Scientist: The target is a DUF736 domain-containing protein from Nitrobacteraceae.

Target sequence: MIIGNFTYDKKADTYAGDITTLTFQRGEVQIRPAEKTGAAKEPDYRIVTQTPNGTVEFGAAWDRKSEAGKSFLSVQIDDPALGEPLNAALFVTENGKGATLIWSRYKKKTVSD

Starting binder sequence: SEEELQFDVMLNIMPFLFDKYQSLSTNLFNRMLRVAERVHADNFDRVYREARSKAEAVAMMQRLVRPAVERFLRAQQ

Colleague: All structures and outcomes here are computed predictions, unverified by measurement.

Scientist: The first trial is F7→M/F18→D, in the binder's first helix. F7 touches target N87 and Y106, and F18 lies against target F91, V92, T93, T100 and I102. Would binding be unaffected?

Colleague: No, predicted binding drops sharply. M7 keeps both partners, while D18 pairs with target K70 but retains only F91 from that patch. Putting a charge on a largely nonpolar surface is the likely cost, though the edits aren't separated.

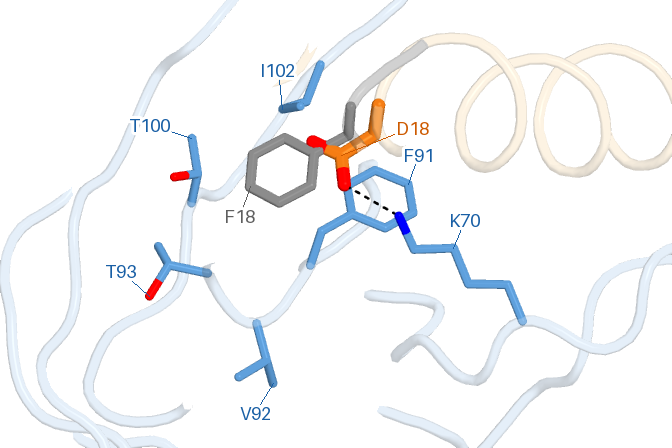
F18→D near target K70, F91 and I102, with the old side chain gray, the new one orange and target residues blue. Dashes in these pictures mark polar contacts in a single prediction; the text follows the consensus of the predictions, so the two can differ.

Scientist: The binder's loop residue Q22 hydrogen-bonds to the backbone of target E94. Is Q22→H worth it?

Colleague: Probably not; a large loss is predicted. H22 finds no lasting partner. The rigid ring presumably cannot reach the backbone as glutamine's flexible amide does.

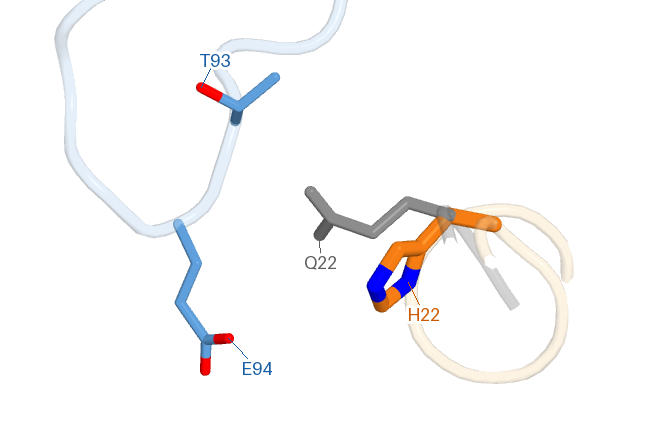
Q22→H beside target T93 and E94.

Scientist: E3, early in the first helix, only grazes target Y106, K109 and S112. Does E3→A bind more tightly or more loosely?

Colleague: Neither; predicted binding is about the same. A3 just brushes Y106, so this position seems peripheral. The starting design remains the running best.

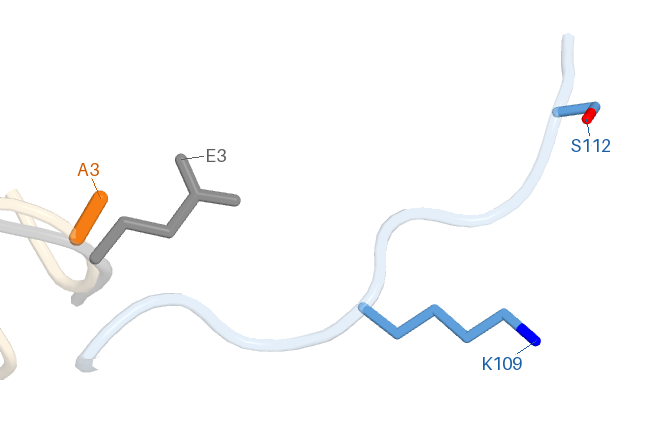
E3→A with target K109 and S112.

Scientist: Q6 in the first helix skims target Y106 and K107, and L33 in the second skims target M1, I102 and W103. Would Q6→R/L33→F leave binding unchanged?

Colleague: No, it is predicted to rise, making this the running best. R6 rests against Y106, and F33 against I102 and S104. Both larger side chains plausibly fill gaps, but neither can take the credit alone.

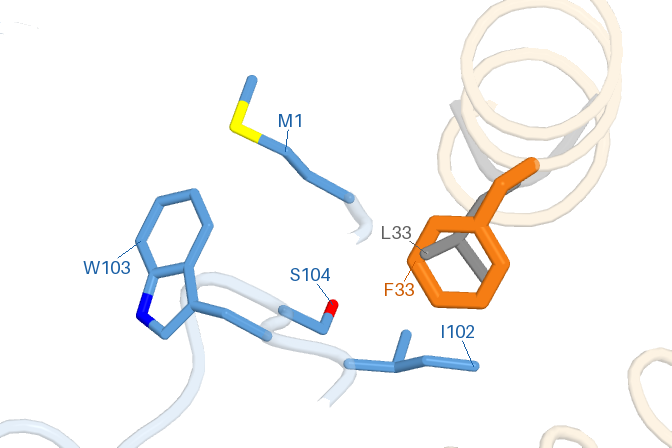
L33→F near target I102, W103 and S104.

Scientist: E37 in the second helix hydrogen-bonds to target S104, and A55 in the third hardly reaches target E67. Is E37→L/A55→M worthwhile?

Colleague: Probably not; predicted binding falls steeply. L37 loses its hold, and M55 still only grazes E67. The missing hydrogen bond may matter, although either edit could contribute.

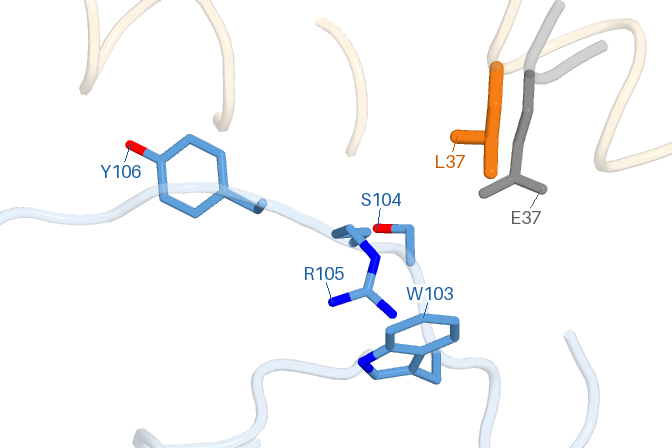
E37→L near target S104 and R105.

Scientist: Back to the binder's F7, against target N87 and Y106. Is F7→H tighter or looser than the running best?

Colleague: Tighter, in the model, so it is carried forward. H7 keeps Y106 and gives up N87, while the binder's E37 loses its bond to target S104. The contacts don't explain the gain; perhaps a smaller, polar ring suits this spot.

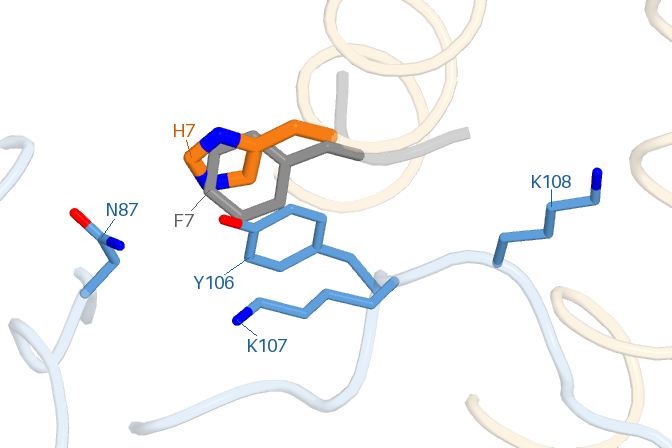
F7→H near target N87 and Y106.

Scientist: The binder's F18 still covers five target residues, from F91 to I102. Would F18→L make no difference?

Colleague: It would weaken predicted binding. L18 keeps only F91 and I102. Leucine is nonpolar too, but apparently too small to span the patch.

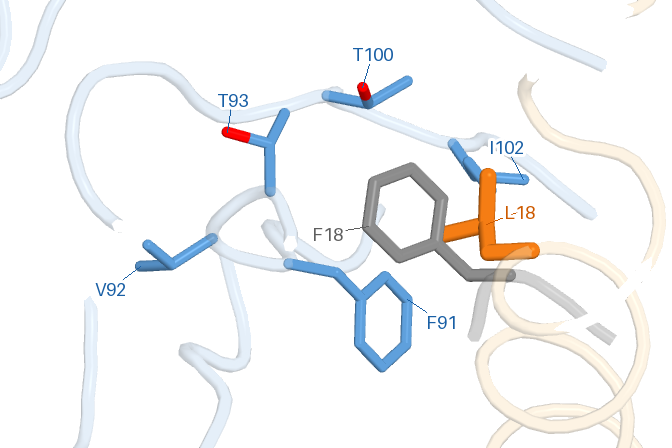
F18→L with target F91, V92, T93, T100 and I102.

Scientist: The binder's F33 sits against target I102 and S104. Is F33→Y worth trying?

Colleague: Probably not; a large drop is predicted. Y33 keeps both contacts and even adds a hydrogen bond to S104, so the contacts offer no explanation. The hydroxyl may be costly to bury or accommodate.

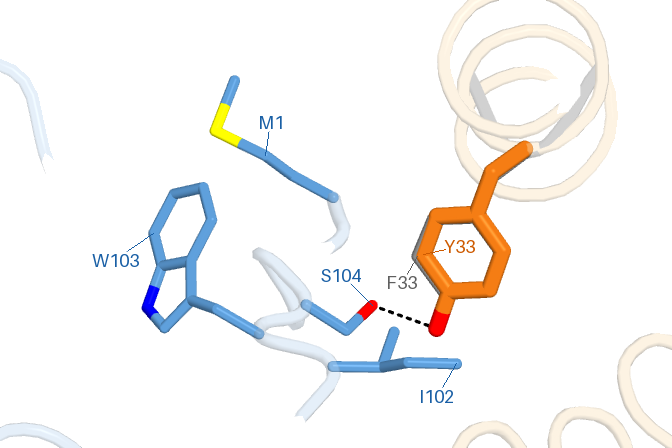
F33→Y beside target I102 and S104.

Scientist: The binder's R6 now lies along target Y106, K107 and K108. Does R6→Y tighten or loosen binding?

Colleague: Neither, by prediction, so R6 stays. Y6 keeps the two lysines but loses Y106. Arginine's charge therefore seems dispensable, and bulk may suffice.

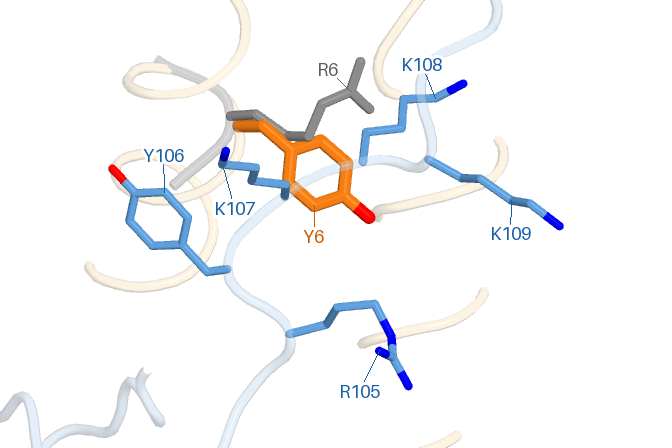
R6→Y near target Y106, K107 and K108.

Scientist: M14 in the first helix touches target F91, I102 and S104, and the binder's E37 bonds to the backbone of target R105. Is binding indifferent to M14→E/E37→S?

Colleague: No, it is expected to fall. E14 keeps F91 and hydrogen-bonds to S104 but loses I102, while S37 holds nothing. A charge on nonpolar ground and a shortened reach are both plausible causes.

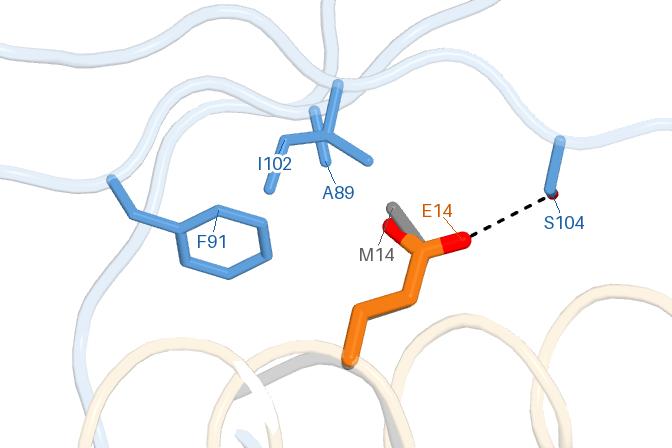
M14→E with target F91, I102 and S104.

Scientist: P15, within the first helix, touches target K70, F72 and F91. Is P15→A worth it?

Colleague: Probably, yes. A gain is predicted, and this becomes the running best. A15 touches only F91, so the benefit may lie in the helix itself: alanine restores the backbone hydrogen-bond donor that proline lacks.

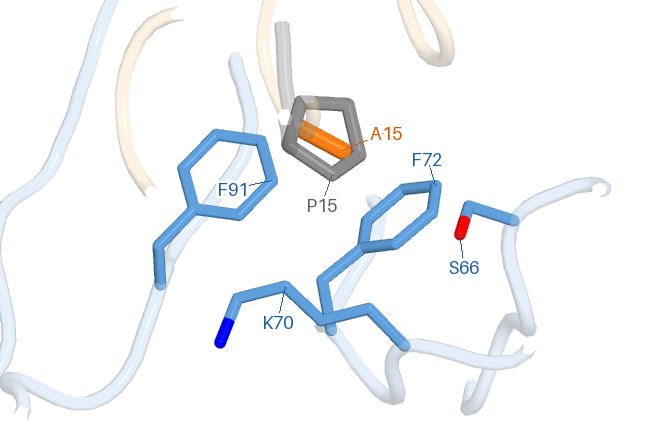
P15→A near target K70, F72 and F91.

Scientist: The binder's E37 still bonds to the backbone of target R105. Is E37→L alone tighter or looser?

Colleague: Looser, by prediction. L37 merely brushes target S104, and the binder's M14 and H40 lose contact with target S104 and Y106, respectively. Leucine cannot make that hydrogen bond, and serine was probably too short, suggesting this position needs both polarity and reach.

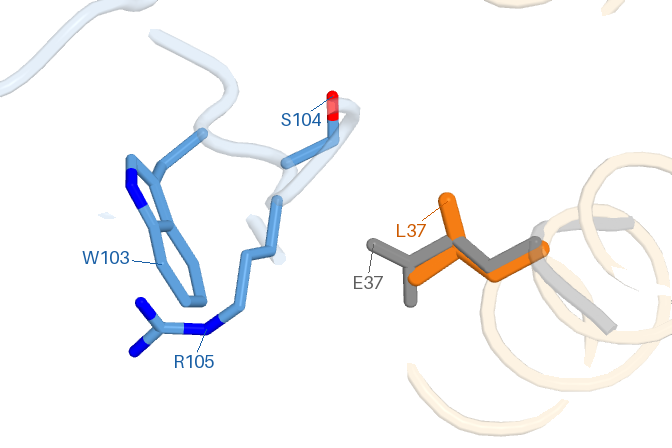
E37→L beside target S104 and R105.

Scientist: The binder's A55 has only a glancing contact with target E67. Would A55→T leave binding as it is?

Colleague: Yes, essentially, in the model, so A55 stays. T55 hydrogen-bonds to E67, but such a bond may do little more than replace one to water.

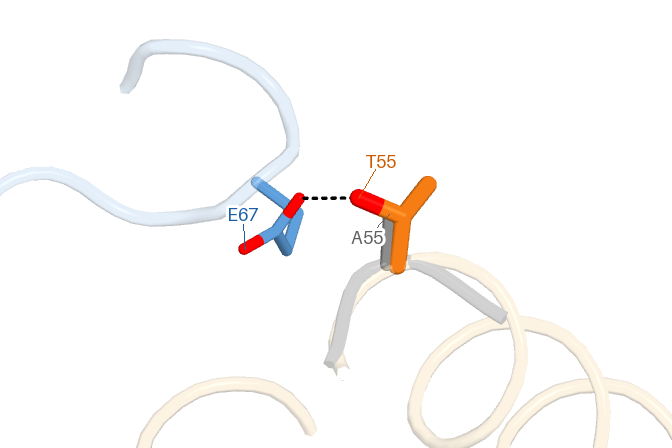
A55→T beside target E67.

Scientist: D8 in the first helix forms a salt bridge with target R64. Is D8→Q worthwhile?

Colleague: Not for binding; no change is expected, and D8 stays. Q8 loses the bridge, while the binder's K54 no longer sits near the like-charged R64. Either those effects offset each other or the bridge contributes little.

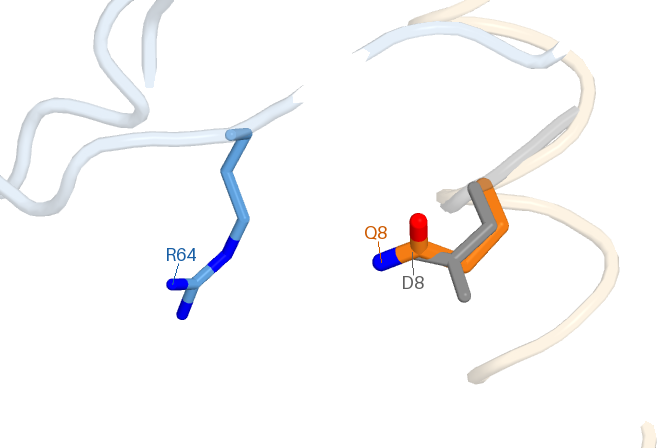
D8→Q near target R64.

Scientist: L11 in the first helix rests against target F72. Does L11→W bind more tightly or more loosely?

Colleague: More loosely, the model suggests. W11 keeps F72 and adds target S74, N87, A88 and A89, but the binder's R6 loses target K107 and K108. The bulky ring may shift the helix, so more local contact need not mean a better fit.

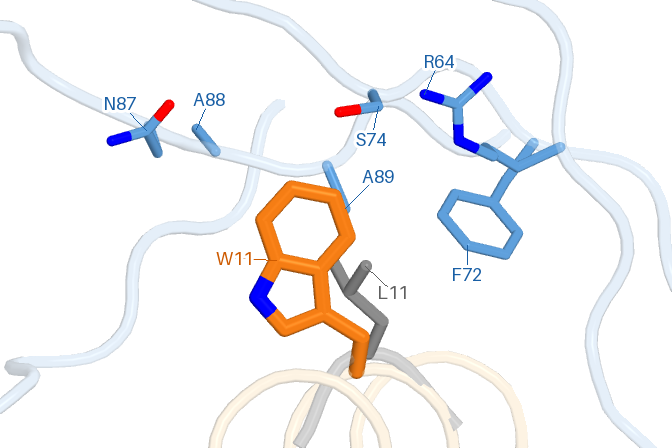
L11→W with target F72, S74, N87 and A89.

Scientist: D19 in the first helix now only grazes target K70. Would D19→E leave binding unaffected?

Colleague: Yes, predicted binding is much the same, so D19 stays. E19 has no stable partner, and the faint contact it loses probably mattered little.

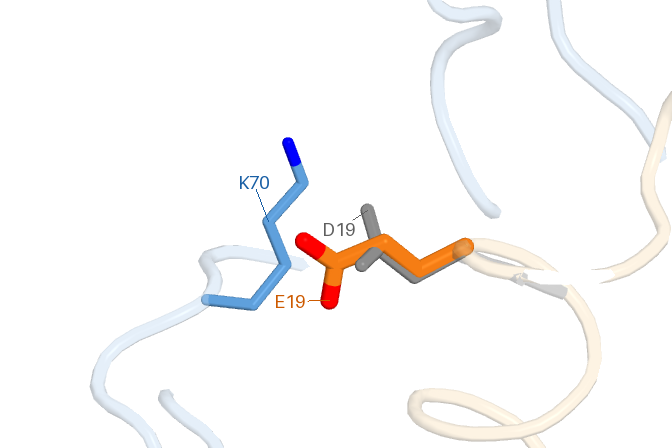
D19→E near target K70.

Scientist: What about F18→Y, where the binder's ring covers target F91, V92, T93, T100 and I102? Worth it?

Colleague: Not for binding; no change is predicted, and F18 stays. Y18 keeps F91, T100 and I102, loses the other two and hydrogen-bonds to T100. Given the leucine result, the aromatic ring appears to be what counts.

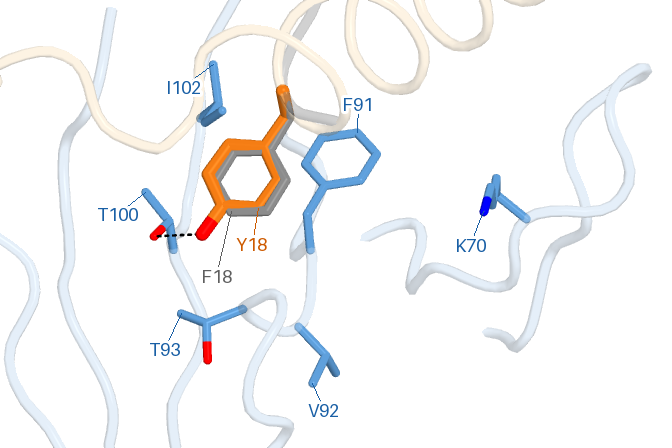
F18→Y with target F91, T100 and I102.

Scientist: N12 in the first helix touches target S66 and E67 and bonds to E67's backbone, while the binder's F18 covers its usual patch. Is N12→L/F18→L tighter or looser?

Colleague: Much looser, by prediction. L12 keeps its neighbors but loses the hydrogen bond, and L18 loses target V92 and T93. F18→L alone cost less on an earlier running best, which suggests, without proving, that N12's bond matters too.

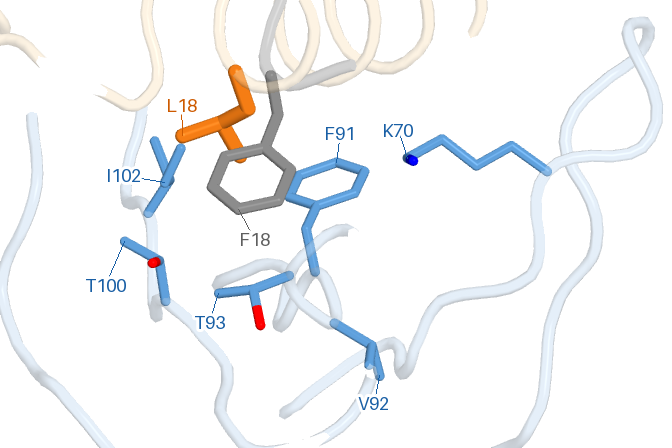
F18→L near target F91, T100 and I102.

Scientist: The binder's D8 pairs with target R64, and A36 in the second helix has no consistent target contact. Would D8→E/A36→G leave binding unchanged?

Colleague: Yes, essentially, according to the model, so neither is kept. E8 preserves the salt bridge and G36 stays clear of the target, leaving the interface much as before.

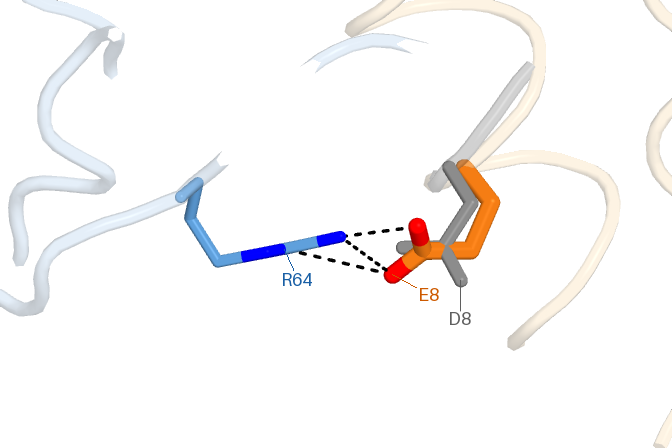
D8→E beside target R64.

Scientist: Which design is best overall?

Colleague: The one carrying Q6→R/F7→H/P15→A/L33→F. It is predicted to bind far better than the start, with a confidently modelled interface.

Final binder sequence: SEEELRHDVMLNIMAFLFDKYQSLSTNLFNRMFRVAERVHADNFDRVYREARSKAEAVAMMQRLVRPAVERFLRAQQ

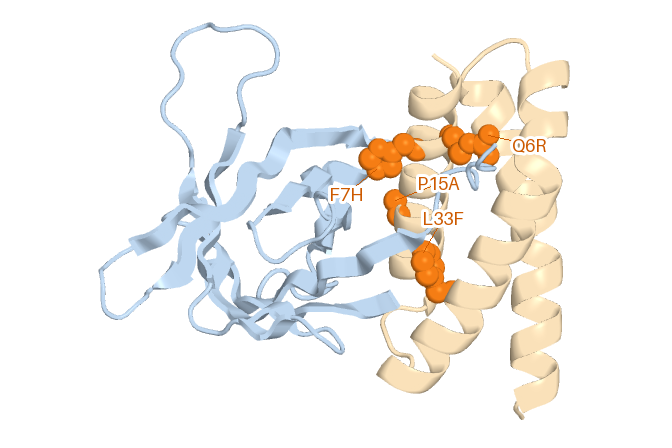
The final complex, with the target pale blue, the binder pale orange and side chains that differ from the start as orange spheres.

Scientist: So what does this target want from a binder?

Colleague: The predictions favor nonpolar cover for the target's strands around F91 and I102: an aromatic ring at binder position 18, phenylalanine at 33 and probably methionine at 14. Nearby, they favor leucine over tryptophan at 11 and alanine over proline at 15. Histidine at 7 suits target Y106, and either arginine or tyrosine serves at 6.

Around that core, they favor polar side chains that reach the target's backbone: binder Q22 to target E94, E37 to R105 and, less certainly, N12 to E67. Binder positions 3, 8, 19 and 55 look tolerant of some change, though few alternatives are sampled.

They argue against losing those backbone bonds, shrinking the ring at 18, adding a hydroxyl at 33 and, probably, placing acids on the nonpolar patch. An extra contact or hydrogen bond alone does not promise tighter predicted binding.